# One Nanobody, One Target, One Change at a Time

The target is the N-terminal domain of dipicolinate synthase subunit A from Eubacteriales, and the binder is a nanobody of 115 residues.

Target sequence: MNNISVAVVGGDLRFVRLCKILCDKGFDTWVFGITHPDIPKGAHIATSLEDLKVCQYVVGPIPFTRDGKNLFTPLGNTSISIEMFIENVSHAYLCLSVIKEDMKKLFEKYNLHYIDLMEMDEVAILNAMDTKMHMALHHIP

Starting binder sequence: QVQLQESGGGLVQAGGSLRLSCAASGSTLSDYFVTWYRQAPGKQREWVATMNSKGGPLYASSVEGRFTLSRDNAKNTVYLQMNSLKPEDTAVYYCNLVGIIASYWGQGTQVTVSS

Predicted starting complex, target first:
Amino acid sequence: MNNISVAVVGGDLRFVRLCKILCDKGFDTWVFGITHPDIPKGAHIATSLEDLKVCQYVVGPIPFTRDGKNLFTPLGNTSISIEMFIENVSHAYLCLSVIKEDMKKLFEKYNLHYIDLMEMDEVAILNAMDTKMHMALHHIP
Amino acid sequence: QVQLQESGGGLVQAGGSLRLSCAASGSTLSDYFVTWYRQAPGKQREWVATMNSKGGPLYASSVEGRFTLSRDNAKNTVYLQMNSLKPEDTAVYYCNLVGIIASYWGQGTQVTVSS
């Protein structure tokens, strides 16, 4: 049993693949804002942001948002507002990408800890999915 | 090597109080998120409270107002003060340190609240 719980919140088919990789690597994987038949059976399907409190790490979608108000959830059934998301993730380290300056200021206001995955481009994220997660966990020497 | 020492569990009557401690050695506790989880027999692990490294404490709704998380940096220790205890609080309580590089778990301390 892996002692690390990771939430995957929103995103497209790349994030469905990420859920499989996390499960295969032994992470306790929680999924919110994605409905897809290829989500692994070993993953937990969260019904609210409160369910993600068991997760030490939260991976947000790429792009983070398309409308500046909601997370990018093309495979989800309901909208997840950015405000609700940031109010509920102070317990976790965040793996996020493409964060504009106004959003960075908002994250600072809520004392959020995040790693900006877009510093490493989108292709690097997909090509190094298990390595990217490992690097996010080991990024600071 | 980071090591955790949990203490403070025990048997208490409903309405009573306990204070759990999570003392760390081998690293500075303030560099980590410190989270308390609990797990009752036959149930999933439940989040109780988190002290993140930048901000103040966060609590699960089931314990807010009754439990208080605090930190003593000189002793490198986090405390969970549990007041107005209920039989539903009966569980093994675990301290978990979460950093960017690594995560550490204590062995757990049993809390039993009798009616």

Every structure and every outcome below is computed from modelled interfaces, not measured by experiment. Binder residues are numbered sequentially along the chain shown, not by an antibody scheme.

The nanobody sits on a mixed surface of the target: strand residues such as Tyr57, Tyr93 and His113, flanked by loop residues including Gln56, Ser90, His91, Asn111 and Leu112. It is a patch of aromatic rings set among polar groups and exposed backbone. In the starting model, the first binding loop (CDR1) places Phe33 against His91, Ala92, Tyr93 and His113. CDR2 reaches Ser90, His91 and the stretch from Asn111 to His113. CDR3 covers Gln56, Tyr57 and Tyr93. Framework residues Tyr37, Arg45, Trp47 and Trp105 hold the edges, touching Val54, Ser5, Lys53 and Asn3 of the target.

Each round makes one change to the parent sequence, which is the best design so far. A change that is predicted to help becomes part of the parent; any other is dropped. Try to guess each outcome before reading on.

## 1. Ile100Pro

The first change is in CDR3 of the binder, where Ile100 rests its greasy side chain against the target's Tyr93. Proline is also nonpolar, but more compact and much more rigid.

Affinity annotation (Ile100Pro): predicted improvement over the parent sequence. The change is kept.

Pro100 still packs against Tyr93, while the whole binder shifts a little on the target and the neighboring Val98 loses its own contact with Tyr93. The contact list alone does not account for the gain. A plausible reason is that a rigid, nonpolar ring suits an aromatic neighbor and holds the loop steadier.

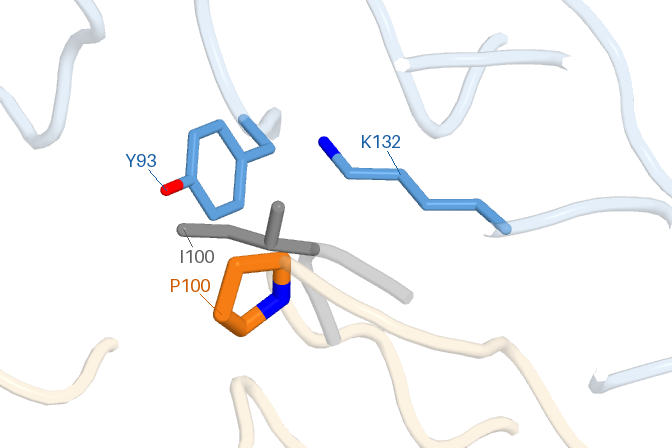
The Ile100Pro change, with the old binder laid onto the new pose: old side chain in gray, new one in orange, and target residues Tyr93 and Lys132 in blue. Each close-up shows one of several predicted models, with close polar atoms joined by dashes; the discussion ignores those that don't recur across predictions.

## 2. Gly99Gln

Gly99 sits next door in CDR3. It has no side chain, and its contribution is a hydrogen bond from its own backbone to the target's Tyr57. Glutamine adds a long, polar side chain at this spot.

As for Gly99Gln, the binder ends up binding worse, according to the prediction. The parent sequence stays as it was.

The model does not settle on a trustworthy placement for the variant, so there are no new contacts to interpret. The likely problem is the added bulk where the parent has none.

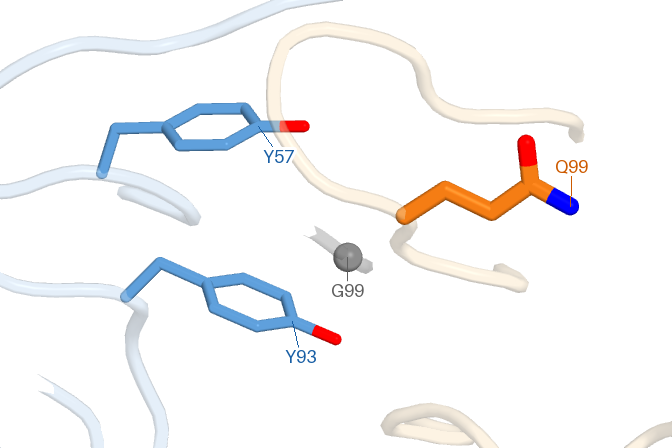
The Gly99Gln change, shown with target residues Tyr57 and Tyr93.

## 3. Gly55Asn

This round moves to CDR2. Gly55 lies near the target's Asn111 but makes only glancing contact with it. Asparagine offers a polar side chain that could pair with that residue.

The Gly55Asn form of the binder is predicted to grip the target just as tightly as the parent. The change is not carried forward.

The new side chain does what one might hope: Asn55 hydrogen-bonds to Asn111 and packs against it, and Val98 regains its contact with Tyr93. Yet none of this translates into a predicted gain. One possible reason is that a polar pair near water gains little, because both partners could bond to water instead.

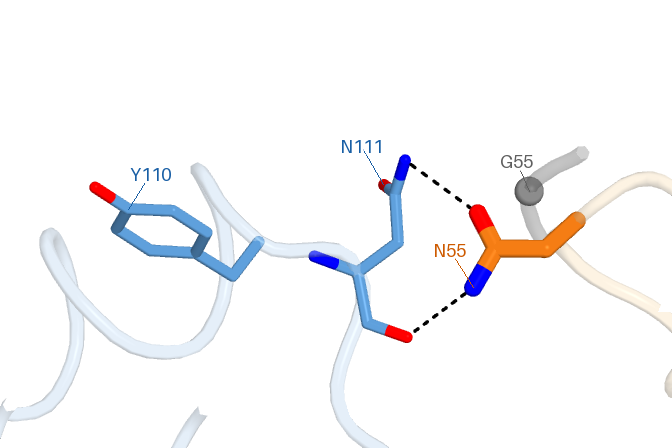
The Gly55Asn change, shown with target residues Tyr110 and Asn111.

## 4. Gly99Tyr

Position 99 in CDR3 returns, still a glycine whose backbone bonds to the target's Tyr57. This time the replacement is tyrosine, large and aromatic, a residue often found in antibody binding loops.

Gly99Tyr vs. the parent sequence: weaker, by prediction. Glycine stays.

Tyr99 keeps the backbone hydrogen bond to Tyr57, and Asn52 in CDR2 picks up packing against His113. The variant is still predicted to lose, so that bond is not enough by itself. As with glutamine, the likely cost is placing a sizable side chain where the parent has none.

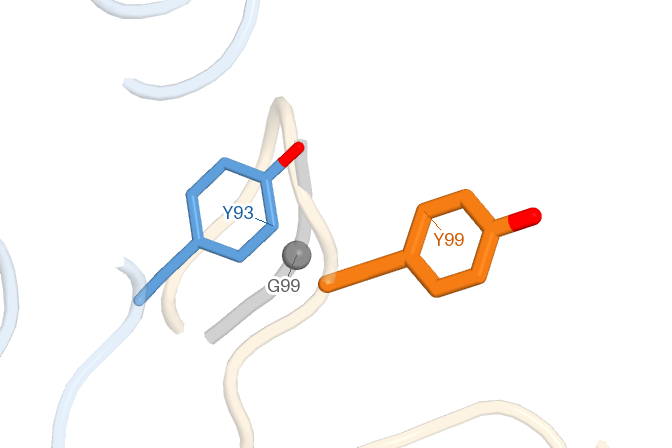
The Gly99Tyr change, shown with target residue Tyr93.

## 5. Val98Thr

Val98, also in CDR3, packs against Gln56 and Tyr57 of the target. Threonine is nearly the same size and shape, but swaps a methyl group for a hydroxyl.

Affinity annotation (Val98Thr): predicted improvement over the parent sequence. The parent now carries Thr98 alongside Pro100.

Thr98 packs against Gln56 and Tyr57, and against Tyr93 too. That extra contact is unlikely to be the full story, since Val98 regained it in the Gly55Asn round without any predicted benefit. A small side chain with some polarity probably suits a pocket lined by a glutamine and two tyrosines.

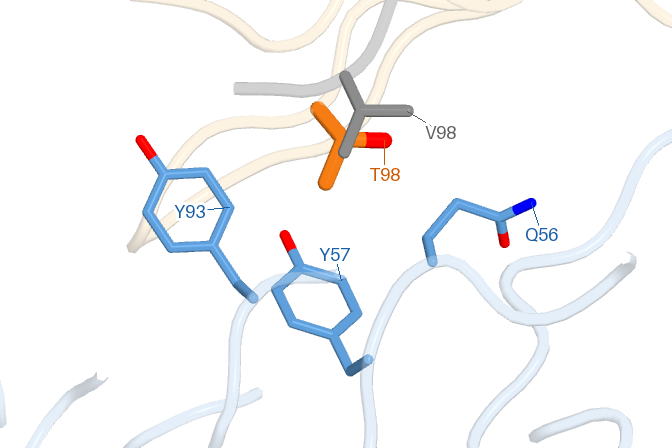
The Val98Thr change, shown with target residues Gln56, Tyr57 and Tyr93.

## 6. Thr50Trp

Thr50 stands at the start of CDR2 and packs against the target's His91. Tryptophan, the largest side chain available, could cover far more of that histidine.

As for Thr50Trp, the binder ends up binding far worse in the prediction. Thr50 remains.

Trp50 does pack on His91, and even adds a hydrogen bond to its backbone. The losses are elsewhere: Lys54 gives up its hydrogen bond to the backbone of Leu112 and its packing on His113, and Leu58 comes away from Ser90. The simplest reading is that so large a side chain disturbs the rest of CDR2.

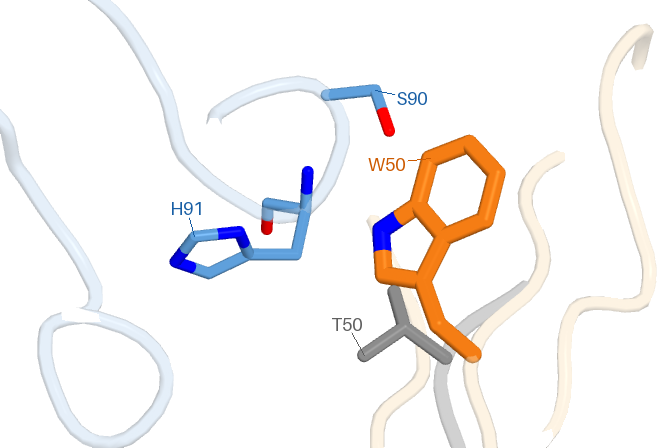
The Thr50Trp change, shown with target residues Ser90 and His91.

## 7. Gly56Asn

Gly56 is in CDR2 as well, and has no steady contact with the target. Asparagine gives this position a polar side chain that might find a partner.

The Gly56Asn form of the binder is modelled as gripping the target just as tightly as the parent. Glycine is retained.

Asn56 only grazes the target's Asn111. Meanwhile Lys54 loses its packing on Asn111 and its hydrogen bond to the backbone of Leu112. That these losses bring no predicted penalty suggests that the contacts at this edge carry little weight.

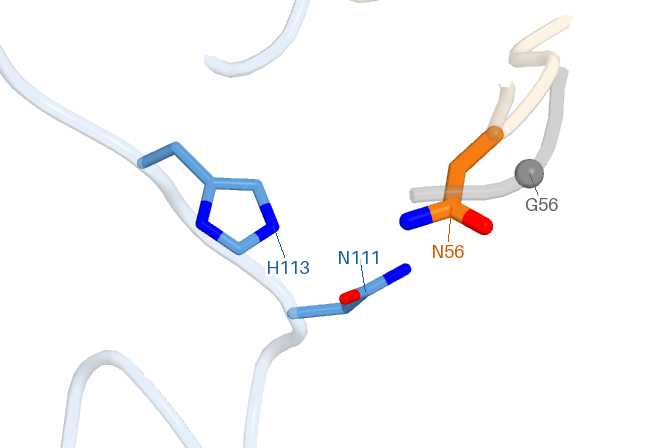
The Gly56Asn change, with the old binder laid onto the new pose and target residues Asn111 and His113 shown.

## 8. Leu58Phe

At the far end of CDR2, Leu58 packs against Ser90 of the target. Phenylalanine is also nonpolar, but it is larger, flat and aromatic.

Leu58Phe vs. the parent sequence: weaker, as predicted by the model. Leu58 stays in place.

Phe58 makes the same listed contact as before, packing on Ser90, so the contacts do not explain the decline. It may be that the bulkier ring fits less comfortably beside a small polar residue.

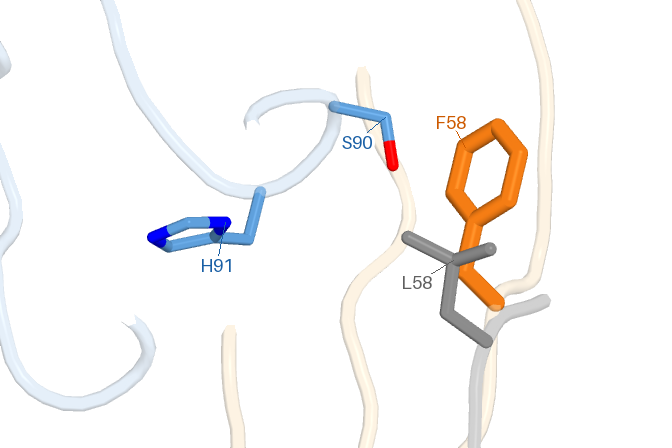
The Leu58Phe change, shown with target residues Ser90 and His91.

## 9. Ile101Leu

Ile101 follows Pro100 in CDR3 and packs against Asn127 of the target. Leucine has the same atoms in a different branching pattern, so this is a gentle test of shape.

Affinity annotation (Ile101Leu): no predicted departure from the parent sequence. The parent keeps Ile101.

The packing on Asn127 gives way to light touches on Tyr57, Met120 and Ala128. Equal size and equal greasiness probably explain why the swap costs nothing in the model.

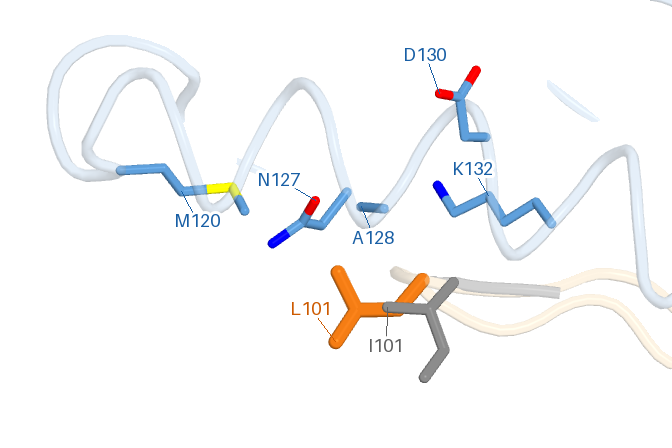
The Ile101Leu change, shown with target residues Met120, Asn127, Ala128, Asp130 and Lys132.

## 10. Lys54Ile

Lys54 in CDR2 packs against Asn111 and His113 and hydrogen-bonds to the backbone of Leu112. Isoleucine removes the positive charge and the bonding group, leaving a shorter, nonpolar side chain.

As for Lys54Ile, the binder ends up binding about as well as before, at least by prediction. Lysine is kept.

Ile54 still packs on Asn111 and His113, and only the hydrogen bond to Leu112 is gone. The remaining nonpolar contact may make up for the lost bond.

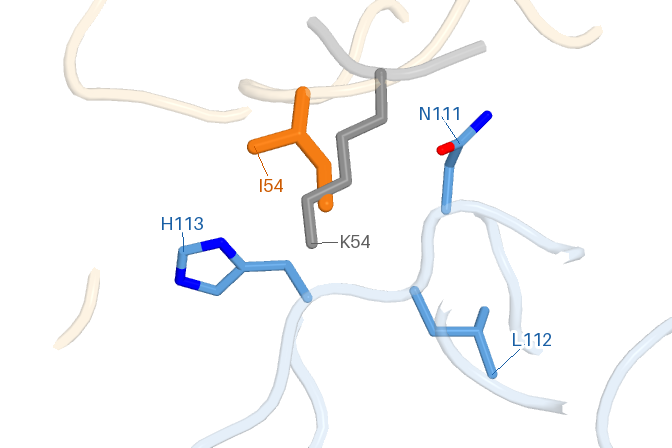
The Lys54Ile change, shown with target residues Asn111, Leu112 and His113.

## 11. Pro100Gly

This round revisits position 100 in CDR3, where Pro100 now packs against Tyr93. Glycine takes away the side chain and makes the backbone much more flexible.

The Pro100Gly form of the binder is predicted to grip the target far less tightly. Proline stays.

The modelled interface becomes too uncertain to read, and no contact can be assigned to Gly100. Losing both the nonpolar surface and the stiffness is the probable cause, though this one swap cannot separate the two.

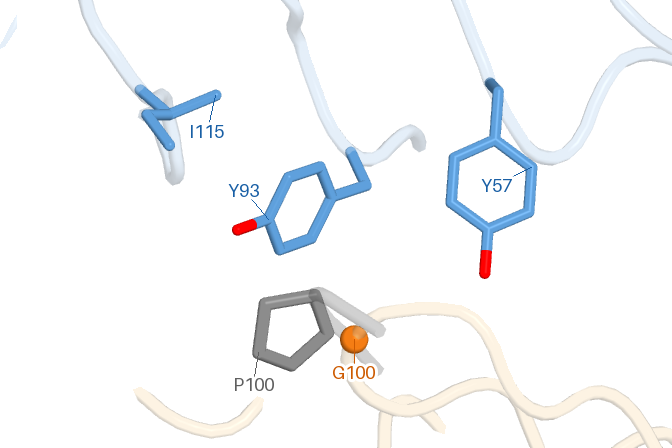
The Pro100Gly change, shown with target residues Tyr57, Tyr93 and Ile115.

## 12. Thr98Gln

Thr98 packs against Gln56, Tyr57 and Tyr93. Glutamine is polar too, but considerably longer.

Thr98Gln vs. the parent sequence: far weaker in the prediction. Thr98 is retained.

Again the model gives no dependable arrangement, so Gln98 has no contacts worth discussing. Since polarity is preserved, length is the likelier culprit.

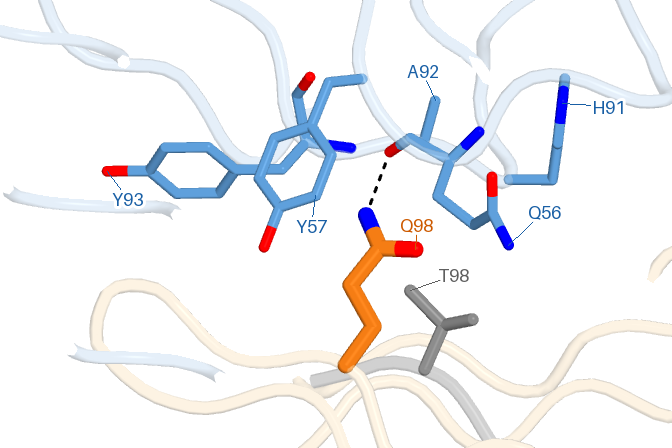
The Thr98Gln change, shown with target residues Gln56, Tyr57, His91, Ala92 and Tyr93.

## 13. Asn52Asp

Asn52 in CDR2 hydrogen-bonds to the backbone of the target's Ser90. Aspartate is almost identical in size but carries a negative charge.

Affinity annotation (Asn52Asp): no departure from the parent sequence is predicted. Asn52 is kept.

Asp52 loses the bond to Ser90 and makes only slight contact with Ser90, Asn111 and His113. At the framework edge, Arg45 gains a hydrogen bond to Ser5. The two effects may offset each other.

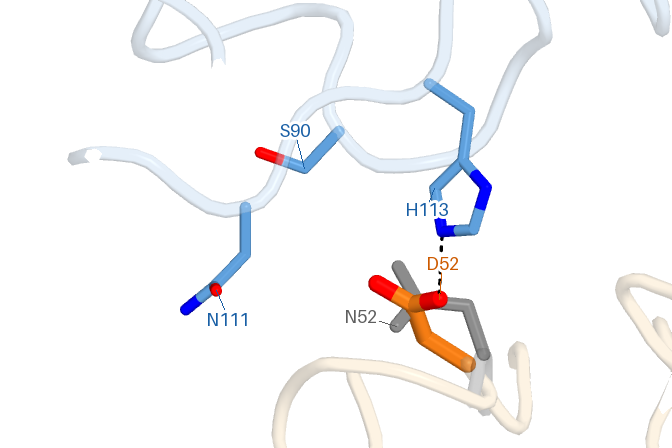
The Asn52Asp change, shown with target residues Ser90, Asn111 and His113.

## 14. Lys54Met

Lys54 comes up again, with its packing on Asn111 and His113 and its bond to the backbone of Leu112. Methionine is long and flexible like lysine, but uncharged.

As for Lys54Met, the binder ends up binding about as well as before, the model predicts. Lysine remains.

Met54 packs only against His113, so it makes fewer contacts than either lysine or isoleucine, with no predicted cost. The position seems tolerant, perhaps because nonpolar surface here can stand in for a polar bond.

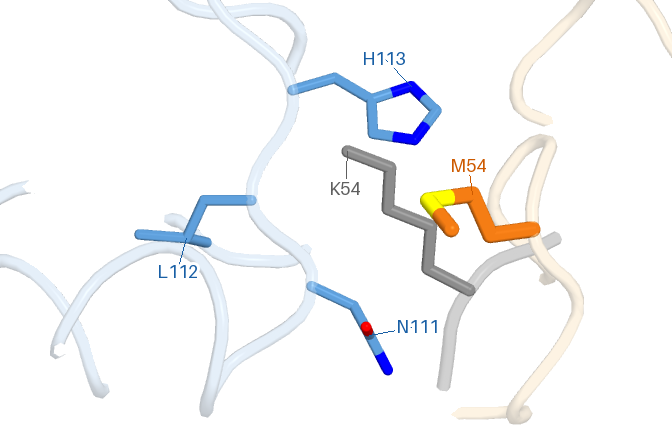
The Lys54Met change, shown with target residues Asn111, Leu112 and His113.

## 15. Thr98Leu

Thr98 is tested once more, still packed on Gln56, Tyr57 and Tyr93. Leucine is larger and entirely nonpolar, which might seem welcome beside two tyrosines.

The Thr98Leu form of the binder is predicted to grip the target far less tightly. Threonine stays.

Leu98 packs against the same three residues, and Arg45 gains a hydrogen bond to Ser5. However, Tyr37 loses its hydrogen bond to Gln56, and the backbone of Ala102 loses its bond to Tyr57. The larger side chain probably crowds its surroundings at the expense of these polar contacts.

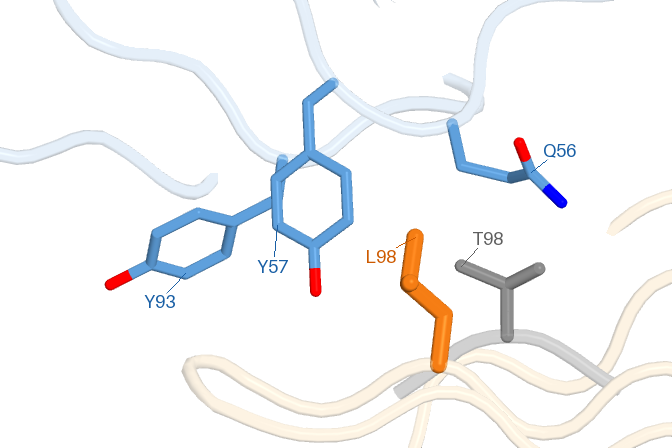
The Thr98Leu change, shown with target residues Gln56, Tyr57 and Tyr93.

## 16. Thr50Pro

Thr50, packed against His91, is now exchanged for proline. The size is similar, but the hydroxyl disappears and the backbone becomes rigid.

Thr50Pro vs. the parent sequence: far weaker, by prediction. Thr50 stays.

The predicted placement is unreliable, leaving no contacts to compare. Proline's constraint on the backbone is a reasonable suspect at the start of this loop.

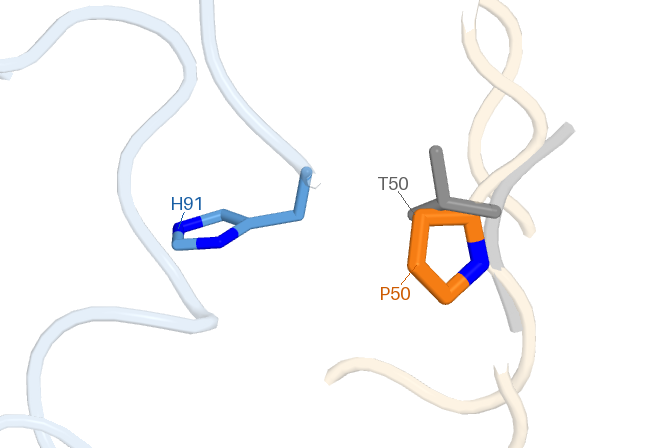
The Thr50Pro change, with the variant laid onto the earlier design's pose and target residue His91 shown.

## 17. Phe33Leu

Phe33 in CDR1 packs against four target residues: His91, Ala92, Tyr93 and His113. Leucine stays nonpolar but is smaller and gives up the aromatic ring.

Affinity annotation (Phe33Leu): large predicted improvement over the parent sequence. The change is kept.

Leu33 holds on to Ala92, Tyr93 and His113 and gives up only His91. Around it, Asn52 gains hydrogen bonds to His113 and to the backbone of Asn111, and Arg45 gains one to Ser5. The smaller side chain may leave room for these polar contacts to form.

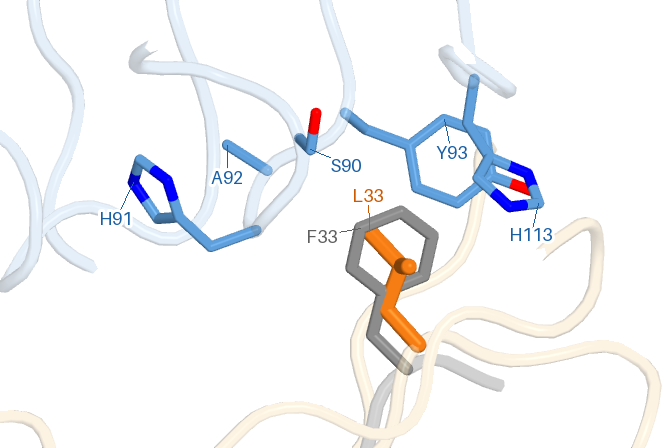
The Phe33Leu change, shown with target residues Ser90, His91, Ala92, Tyr93 and His113.

## The resulting sequence

The best design overall is this last variant, which differs from the starting binder by Phe33Leu, Val98Thr and Ile100Pro. Its predicted binding is far better than the start's, and its modelled interface is confident.

Final binder sequence: QVQLQESGGGLVQAGGSLRLSCAASGSTLSDYLVTWYRQAPGKQREWVATMNSKGGPLYASSVEGRFTLSRDNAKNTVYLQMNSLKPEDTAVYYCNLTGPIASYWGQGTQVTVSS

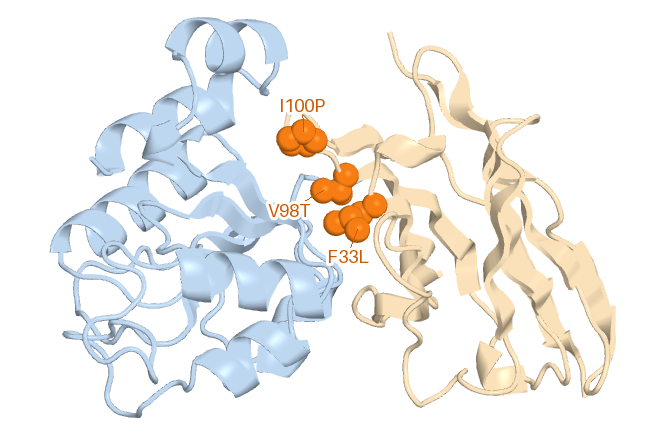
The whole final complex, with the target in pale blue, the binder in pale orange, and the side chains that differ from the start as orange spheres.

## What this target wants from a binder

The predictions favor compact side chains at the center of the interface. At position 33, facing Ala92, Tyr93 and His113, they prefer leucine to phenylalanine. At position 98, beside Gln56, Tyr57 and Tyr93, they prefer threonine to valine, and both longer replacements, glutamine and leucine, do far worse. Small size with a touch of polarity is the pattern to copy there.

Against Tyr93, position 100 favors proline over isoleucine, while glycine is strongly disfavored. Position 99 is best left as glycine: both side chains tried there are predicted to weaken binding, even when the backbone bond to Tyr57 survives.

In CDR2, threonine at position 50 is worth protecting, since both tryptophan and proline are predicted to be highly damaging. Leucine is preferred to phenylalanine at position 58, near Ser90. Position 54 is more forgiving, with lysine, isoleucine and methionine predicted to perform alike. In the final model, though, Lys54 also forms a salt bridge with Glu108, and its replacements were not retested there. The same caution applies to Asn52: aspartate looks equivalent, but it was tried before Leu33 was present and Asn52 gained its extra bonds. Asparagine at 55 or 56 and leucine at 101 bring no predicted change.

The framework contacts from Tyr37, Arg45, Trp47 and Trp105 were never varied, so their importance remains open. The broader lesson is that an added contact is no guarantee of a better prediction. Asn55 and Trp50 each gain a hydrogen bond to the target, yet neither improves the design. Here the predictions favor side chains that fit without disturbing their neighbors.